Designing a minibinder against an Asticcacaulis DUF736 protein

The target is a DUF736 domain-containing protein from Asticcacaulis.

Target sequence: MSIIGTFVKSDSGYTGNVKTVNLNFKVRLSPIENPSKDGPQFRAYSGPAEIGAGWARTAENSREYISLKLDDPSFVAPIYASLFASDDGETYNLLWTRPQAK

Starting minibinder: SRLLRRYIPGNARQLREMVRVLSKYGLSDAQLRELADNYIDAALAVTAPNLSPAEQREFDRAMRAELERLLEERRNQ

Computed backbone of the complex, before any changes:
Amino acid sequence: MSIIGTFVKSDSGYTGNVKTVNLNFKVRLSPIENPSKDGPQFRAYSGPAEIGAGWARTAENSREYISLKLDDPSFVAPIYASLFASDDGETYNLLWTRPQAK
Amino acid sequence: SRLLRRYIPGNARQLREMVRVLSKYGLSDAQLRELADNYIDAALAVTAPNLSPAEQREFDRAMRAELERLLEERRNQ
Repeated sequence: MSIIGTFVKSDSGYTGNVKTVNLNFKVRLSPIENPSKDGPQFRAYSGPAEIGAGWARTAENSREYISLKLDDPSFVAPIYASLFASDDGETYNLLWTRPQAK
Repeated sequence: SRLLRRYIPGNARQLREMVRVLSKYGLSDAQLRELADNYIDAALAVTAPNLSPAEQREFDRAMRAELERLLEERRNQ
């Protein structure tokens, strides 16, 4: 698994980036006011563009994480990644695993 | 099925590493399965252009079977 972005949490959600060799864009995770029971708790934006959604989860050890799906017409395929708190507790790492097609 | 003999072990290795890394985050089997299912869907999406429909179904089946073996191993440790 690789870290493809870093985020910080605030009162209004999460802000951070996706930074890879060919991707470099800012992401804002904004809370959804009245989420449906099985729907996402966050919408993901880059500037004015809605590029995805996030599902808030609580692990068995009470650790919170976000399952994130990002998609845009410029992507070859949707990006599925997970947002976990780093060891310092101040930042969150966006974790991703590369599929093998070779 | 020469492509399946390459794609299945390669993605099974990635899935095993994913389960190993994520196991430190205190996830339930259901939560691990959810994240792993997303990976399997992504892996099918990138391999599918090279696979027949029957091969796609076999890839999907084989990957989900590997995931269940990994979760079983985790529970027994």

Every structure and effect described here comes from computer prediction, not measurement.

The first trial combined E34→H and L35→V in the binder's second helix, and predicted binding was much weaker. E34 had formed a salt bridge with the target's R57, and L35 had rested against its Y65. The variant could not be placed reliably on the target, so neither mutation could be singled out.

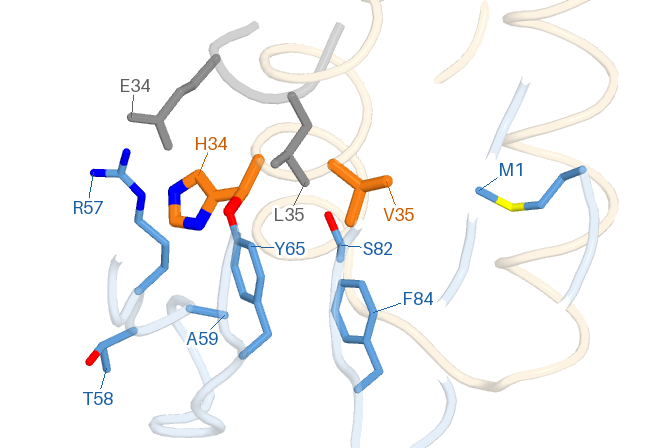
E34→H and L35→V near target R57 and Y65, with old side chains in gray, new ones in orange and target residues in blue. Throughout, dashed lines are the polar contacts of just the one model drawn; some don't hold up in repeat predictions, and the text doesn't count them.

Next came T47→Q, farther along that helix, which was expected to reduce affinity sharply. The glutamine traded threonine's packing against target A101 for a hydrogen bond to the backbone of Q100. Binder R6 and L35 also lost their packing against target K102 and Y65, respectively. The new bond apparently did not make up for the poorer fit.

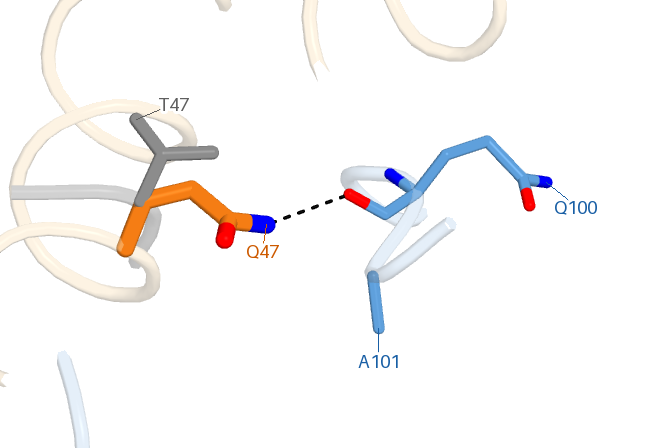
T47→Q beside target Q100 and A101.

With L22→S and L35→F together, the design was predicted to bind far worse. L22, in the first helix, had lain against the target's M1 and F84, a greasy patch that a small polar serine would cover poorly. No dependable model of the complex emerged to separate the two effects.

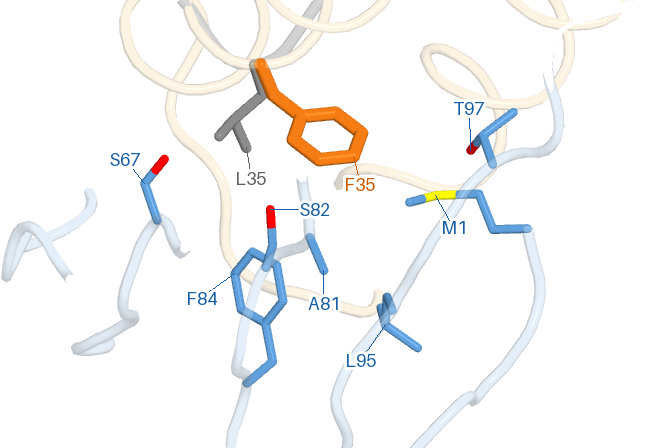
L35→F near target S82 and F84, with the variant overlaid on the parent's pose.

The fourth trial took L35→F alone, and predicted binding was again much weaker. The phenylalanine kept contact with target Y65 and reached S82, while binder M18 gained contact with target T97. These additions did not explain the decline, though a rigid ring may be awkward in this space.

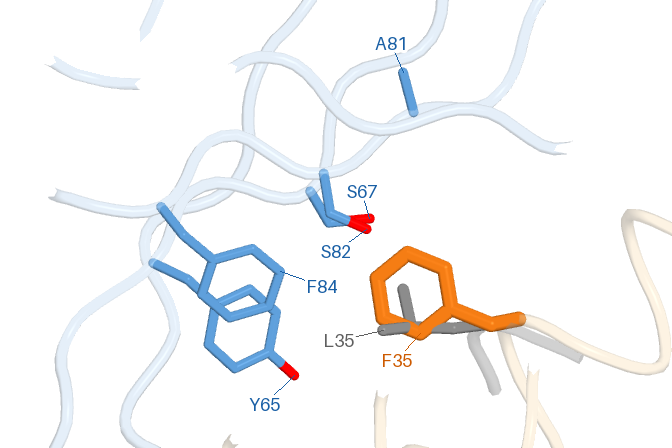
L35→F among target Y65, S82 and F84.

Pairing L22→V with E34→I was expected to lower affinity greatly. Valine shortened the side chain facing target M1 and F84, and isoleucine removed the charge opposite target R57. With no trustworthy bound structure, the share due to each remained unknown.

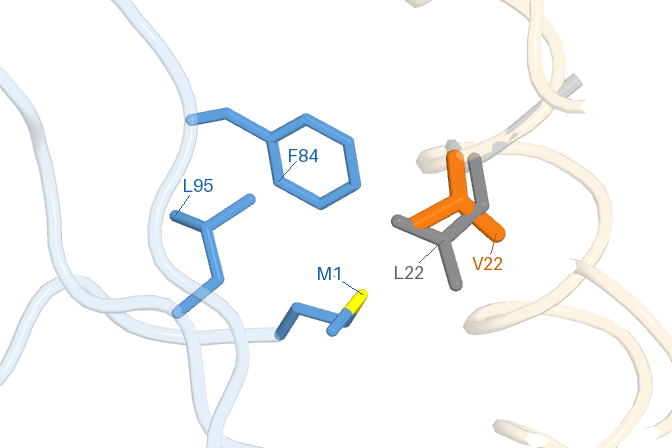
L22→V near target M1, F84 and L95, with the variant overlaid on the parent's pose.

The next trial introduced A45→R and A48→G in the second helix, and predicted binding was stronger. Neither alanine had touched the target consistently. The long arginine side chain now lay against A77 and P78 in a target loop, while the glycine made no lasting contact. Binder L35 and V46 loosened their contacts with target Y65 and A101, respectively. Arginine's extra reach was a plausible source of the gain, but it was not tested alone. Both mutations were carried forward into the parent sequence.

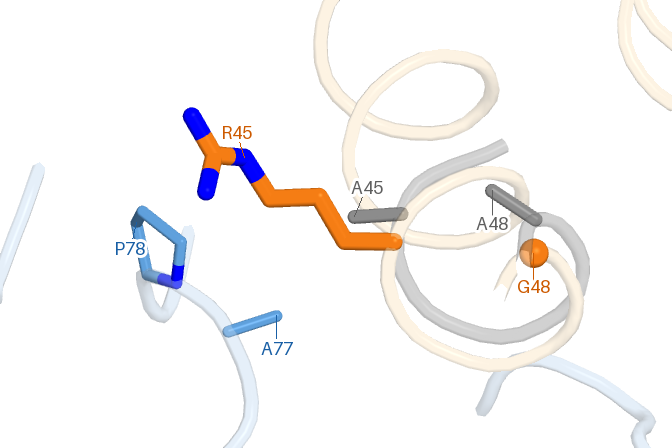
A45→R and A48→G, shown with target A77 and P78.

L27→S with A43→P was predicted to bind far worse than this new parent. L27, in the loop between the first two helices, had nestled against the target's aromatic Y65 and F84, whereas A43 had only grazed target P99. The model found no convincing way to seat the variant. Losing hydrophobic contact or putting proline into a helix could each have been responsible.

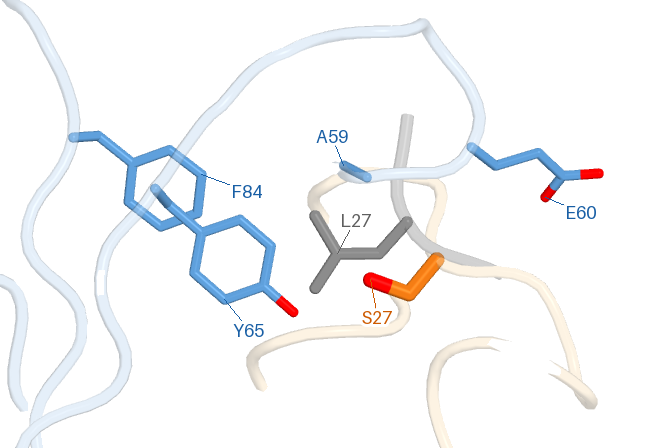
L27→S near target Y65 and F84.

The single mutation Y39→L, in the second helix, was expected to cause a large drop in affinity. The tyrosine had packed against T97 and P99 in the target's C-terminal tail, and with leucine the binding position became uncertain. Aromatic rings stack well against proline, which suggested that this site needs more than hydrophobicity.

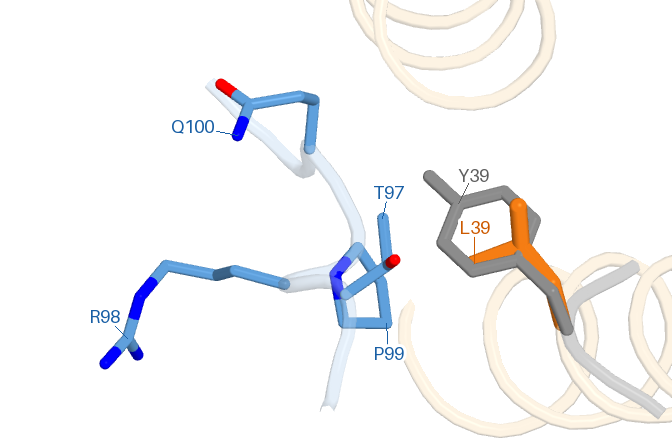
Y39→L near target T97 and P99, with the variant overlaid on the parent's pose.

After V21→Y in the first helix, predicted binding was much weaker. Like valine, the tyrosine touched target M1, and it also extended to L95. At the other end of the interface, binder T47 came away from target A101. The larger ring may have shifted how the binder sat.

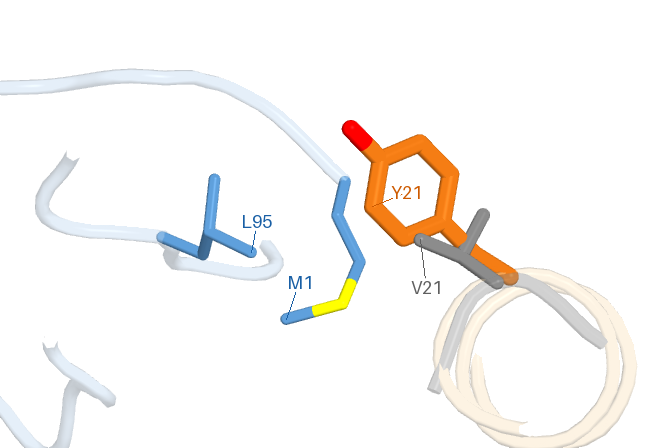
V21→Y beside target M1 and L95.

The tenth trial joined R6→I to A43→P and was predicted to bind far worse. R6, early in the first helix, had lain along the target's last residue, K102. The variant's placement was too uncertain to read new contacts. Both designs containing P43 had now behaved this way, consistent with a disrupted helix, although proline always came with another mutation.

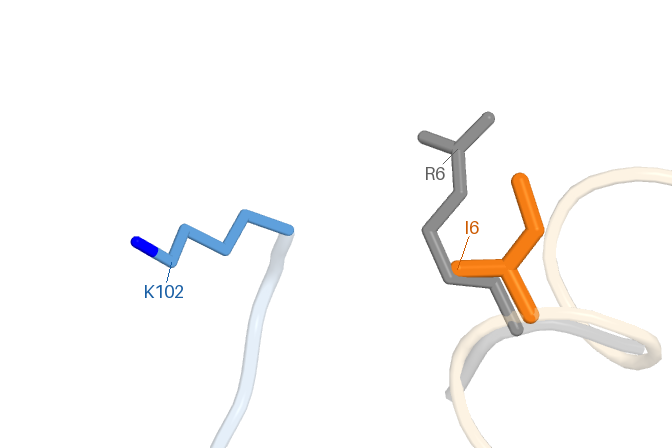
R6→I near target K102, with the variant overlaid on the parent's pose.

Q14→L together with L35→M was expected to reduce affinity substantially. Q14, in the first helix, had packed against target T97 and Q100 and hydrogen-bonded to the backbone of R98. Leucine's side chain cannot make that bond, and it only brushed the tail. Methionine restored packing against target Y65, binder Y7 and A43 gained contacts with the tail, and binder L27 exchanged target F84 for A59. Losing the glutamine's grip was a likely cost, though not an isolated one.

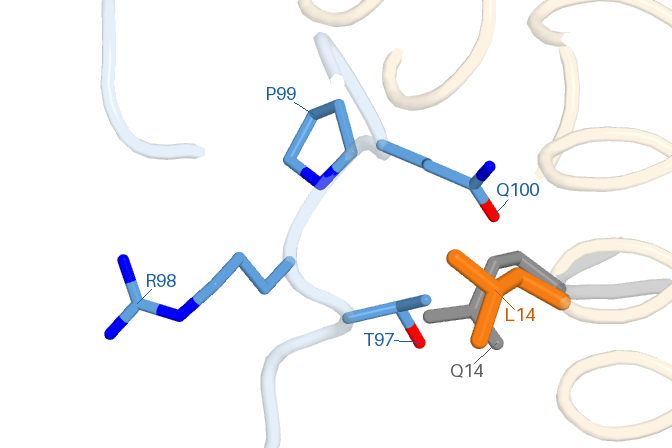
Q14→L along target T97, R98, P99 and Q100.

For Q14→H with G26→A, predicted binding was far weaker, and no reliable complex was obtained. Histidine might not reproduce glutamine's bond to the target's R98 backbone. G26 had made a backbone-to-backbone hydrogen bond with target E60, and alanine might resist the shape that this binder loop requires.

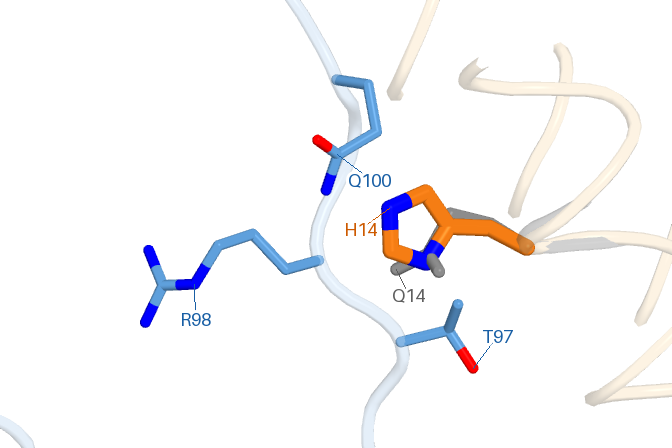
Q14→H near target T97, R98 and Q100, with the variant overlaid on the parent's pose.

The combination of M18→N and A42→S was predicted to bind much worse. In the first helix, asparagine kept methionine's contact with target M1 and added packing and a hydrogen bond at T97. Serine, like the alanine before it, only skimmed target Y80 and P99. However, binder Q14 gave up its bond to the target's R98 backbone and its packing on Q100, hydrogen-bonding to Q100 instead, and binder R45 lost target A77. The new polar contacts may have displaced better ones.

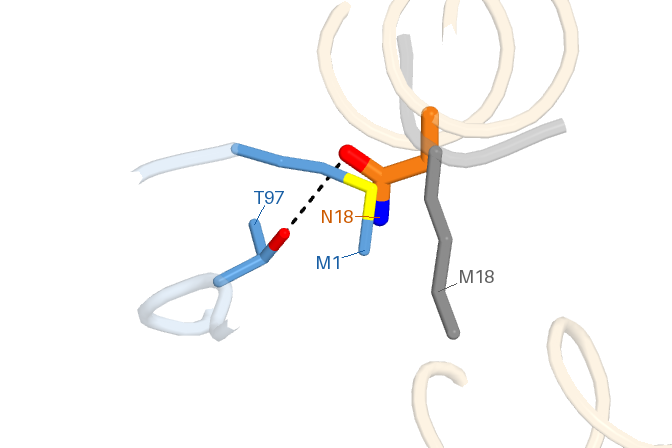
M18→N beside target M1 and T97.

L22→Y came next and was expected to enhance affinity. The tyrosine retained leucine's packing against target M1 and F84, and also reached S82 and hydrogen-bonded to it. A ring with a hydroxyl tip seemed well suited to a hydrophobic patch with a serine at its edge. Elsewhere, binder M18 gained packing on target T97, the backbone of binder Y25 bonded to target R63, and binder D41 bonded to target Y80. The mutation joined the parent sequence.

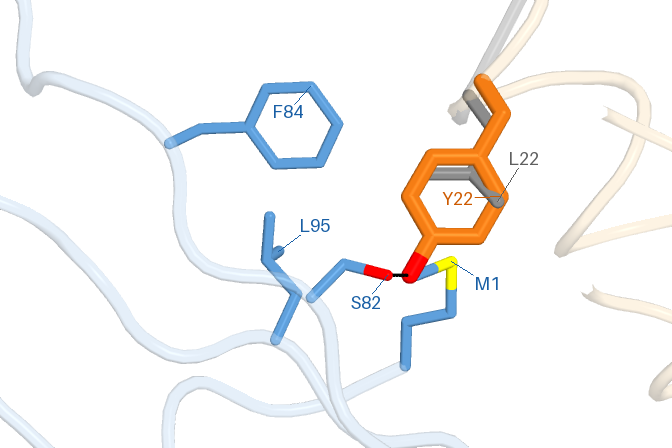
L22→Y among target M1, S82, F84 and L95.

With E17→D in the first helix, predicted binding was essentially unchanged. Glutamate had hardly touched target M1, and the shorter aspartate hydrogen-bonded to its backbone. A bond at this probably exposed edge may offer little over bonding to water. The parent kept E17.

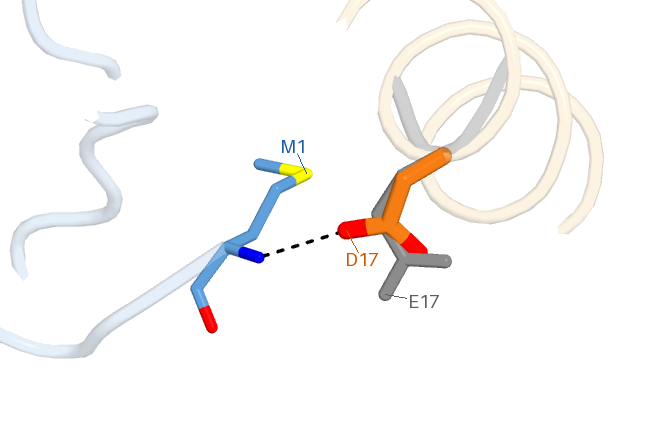
E17→D beside target M1.

A42→Q and V46→L, a turn apart in the second helix, were together predicted to bind far worse. The two positions still packed against target Y80 and P99, respectively. But binder Y22 lost its hydrogen bond to target S82, and binder D41 no longer packed against target Y80. The bulkier pair may have propped the helix away from the surface.

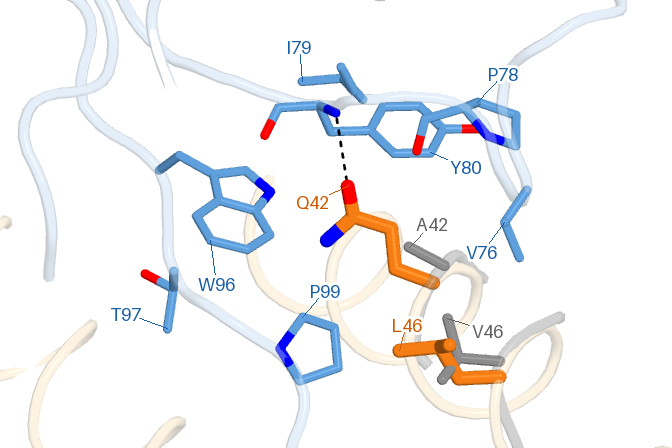
A42→Q and V46→L near target P78, Y80 and P99.

E34→D was expected to leave affinity about the same. The shorter aspartate lost the salt bridge to target R57 and made no consistent contact in its place. The bridge therefore seemed dispensable here, which cast doubt on its loss as the reason for the earlier declines with H34 and I34. The parent kept E34.

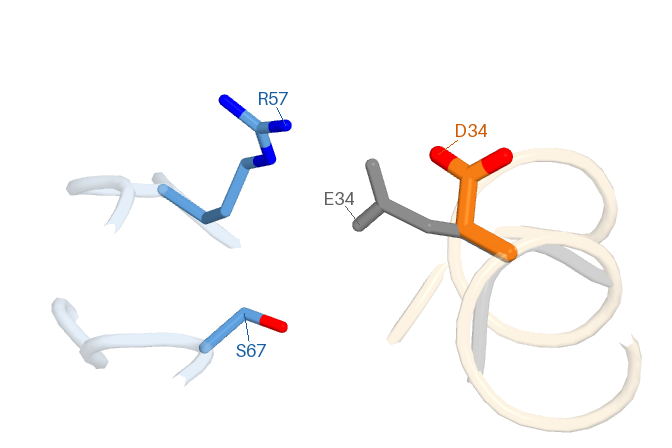
E34→D near target R57 and S67.

The best design overall carried L22→Y, A45→R and A48→G. It was predicted to bind far better than the starting minibinder, with a confidently modelled interface.

Final minibinder: SRLLRRYIPGNARQLREMVRVYSKYGLSDAQLRELADNYIDAALRVTGPNLSPAEQREFDRAMRAELERLLEERRNQ

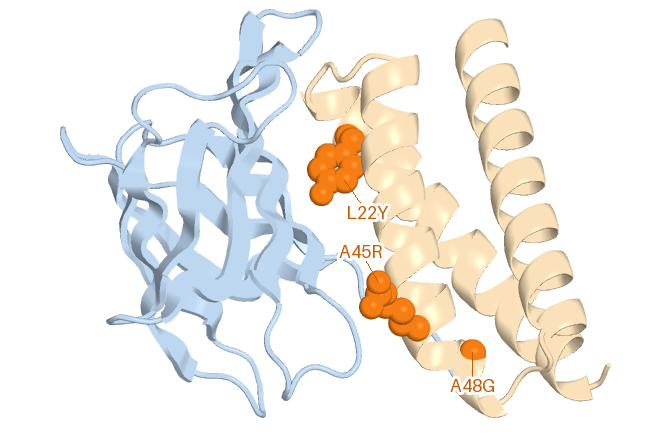
The final complex, with the target in pale blue, the binder in pale orange and side chains that differ from the start as orange spheres.

The predictions favor a binder that covers the target's hydrophobic strand surface while holding its C-terminal tail. On the strands, they favor tyrosine at binder position 22, packing against target M1 and F84 and bonding to S82. Binder Y25 and L27 extend that cover over target L95 and Y65, and a compact valine is preferred to tyrosine at binder position 21. Along the tail, the favored arrangement has binder Y39 against target P99, binder Q14 bonded to the target's R98 backbone and binder T47 against target A101. Arginine at binder position 45, tested only with G48, extends the interface to target A77 and P78.

The predictions argue against extra bulk at binder positions 21, 35 and 47, and against replacing the ring at 39 with leucine. Less certainly, because the mutations came in pairs, they disfavor small residues at 22 and 27, proline at 43, and enlarging 42 and 46 together. Either acidic residue is tolerated at 17 and 34. An added hydrogen bond is not enough by itself to raise predicted affinity, and it looks most useful when the surrounding packing stays intact.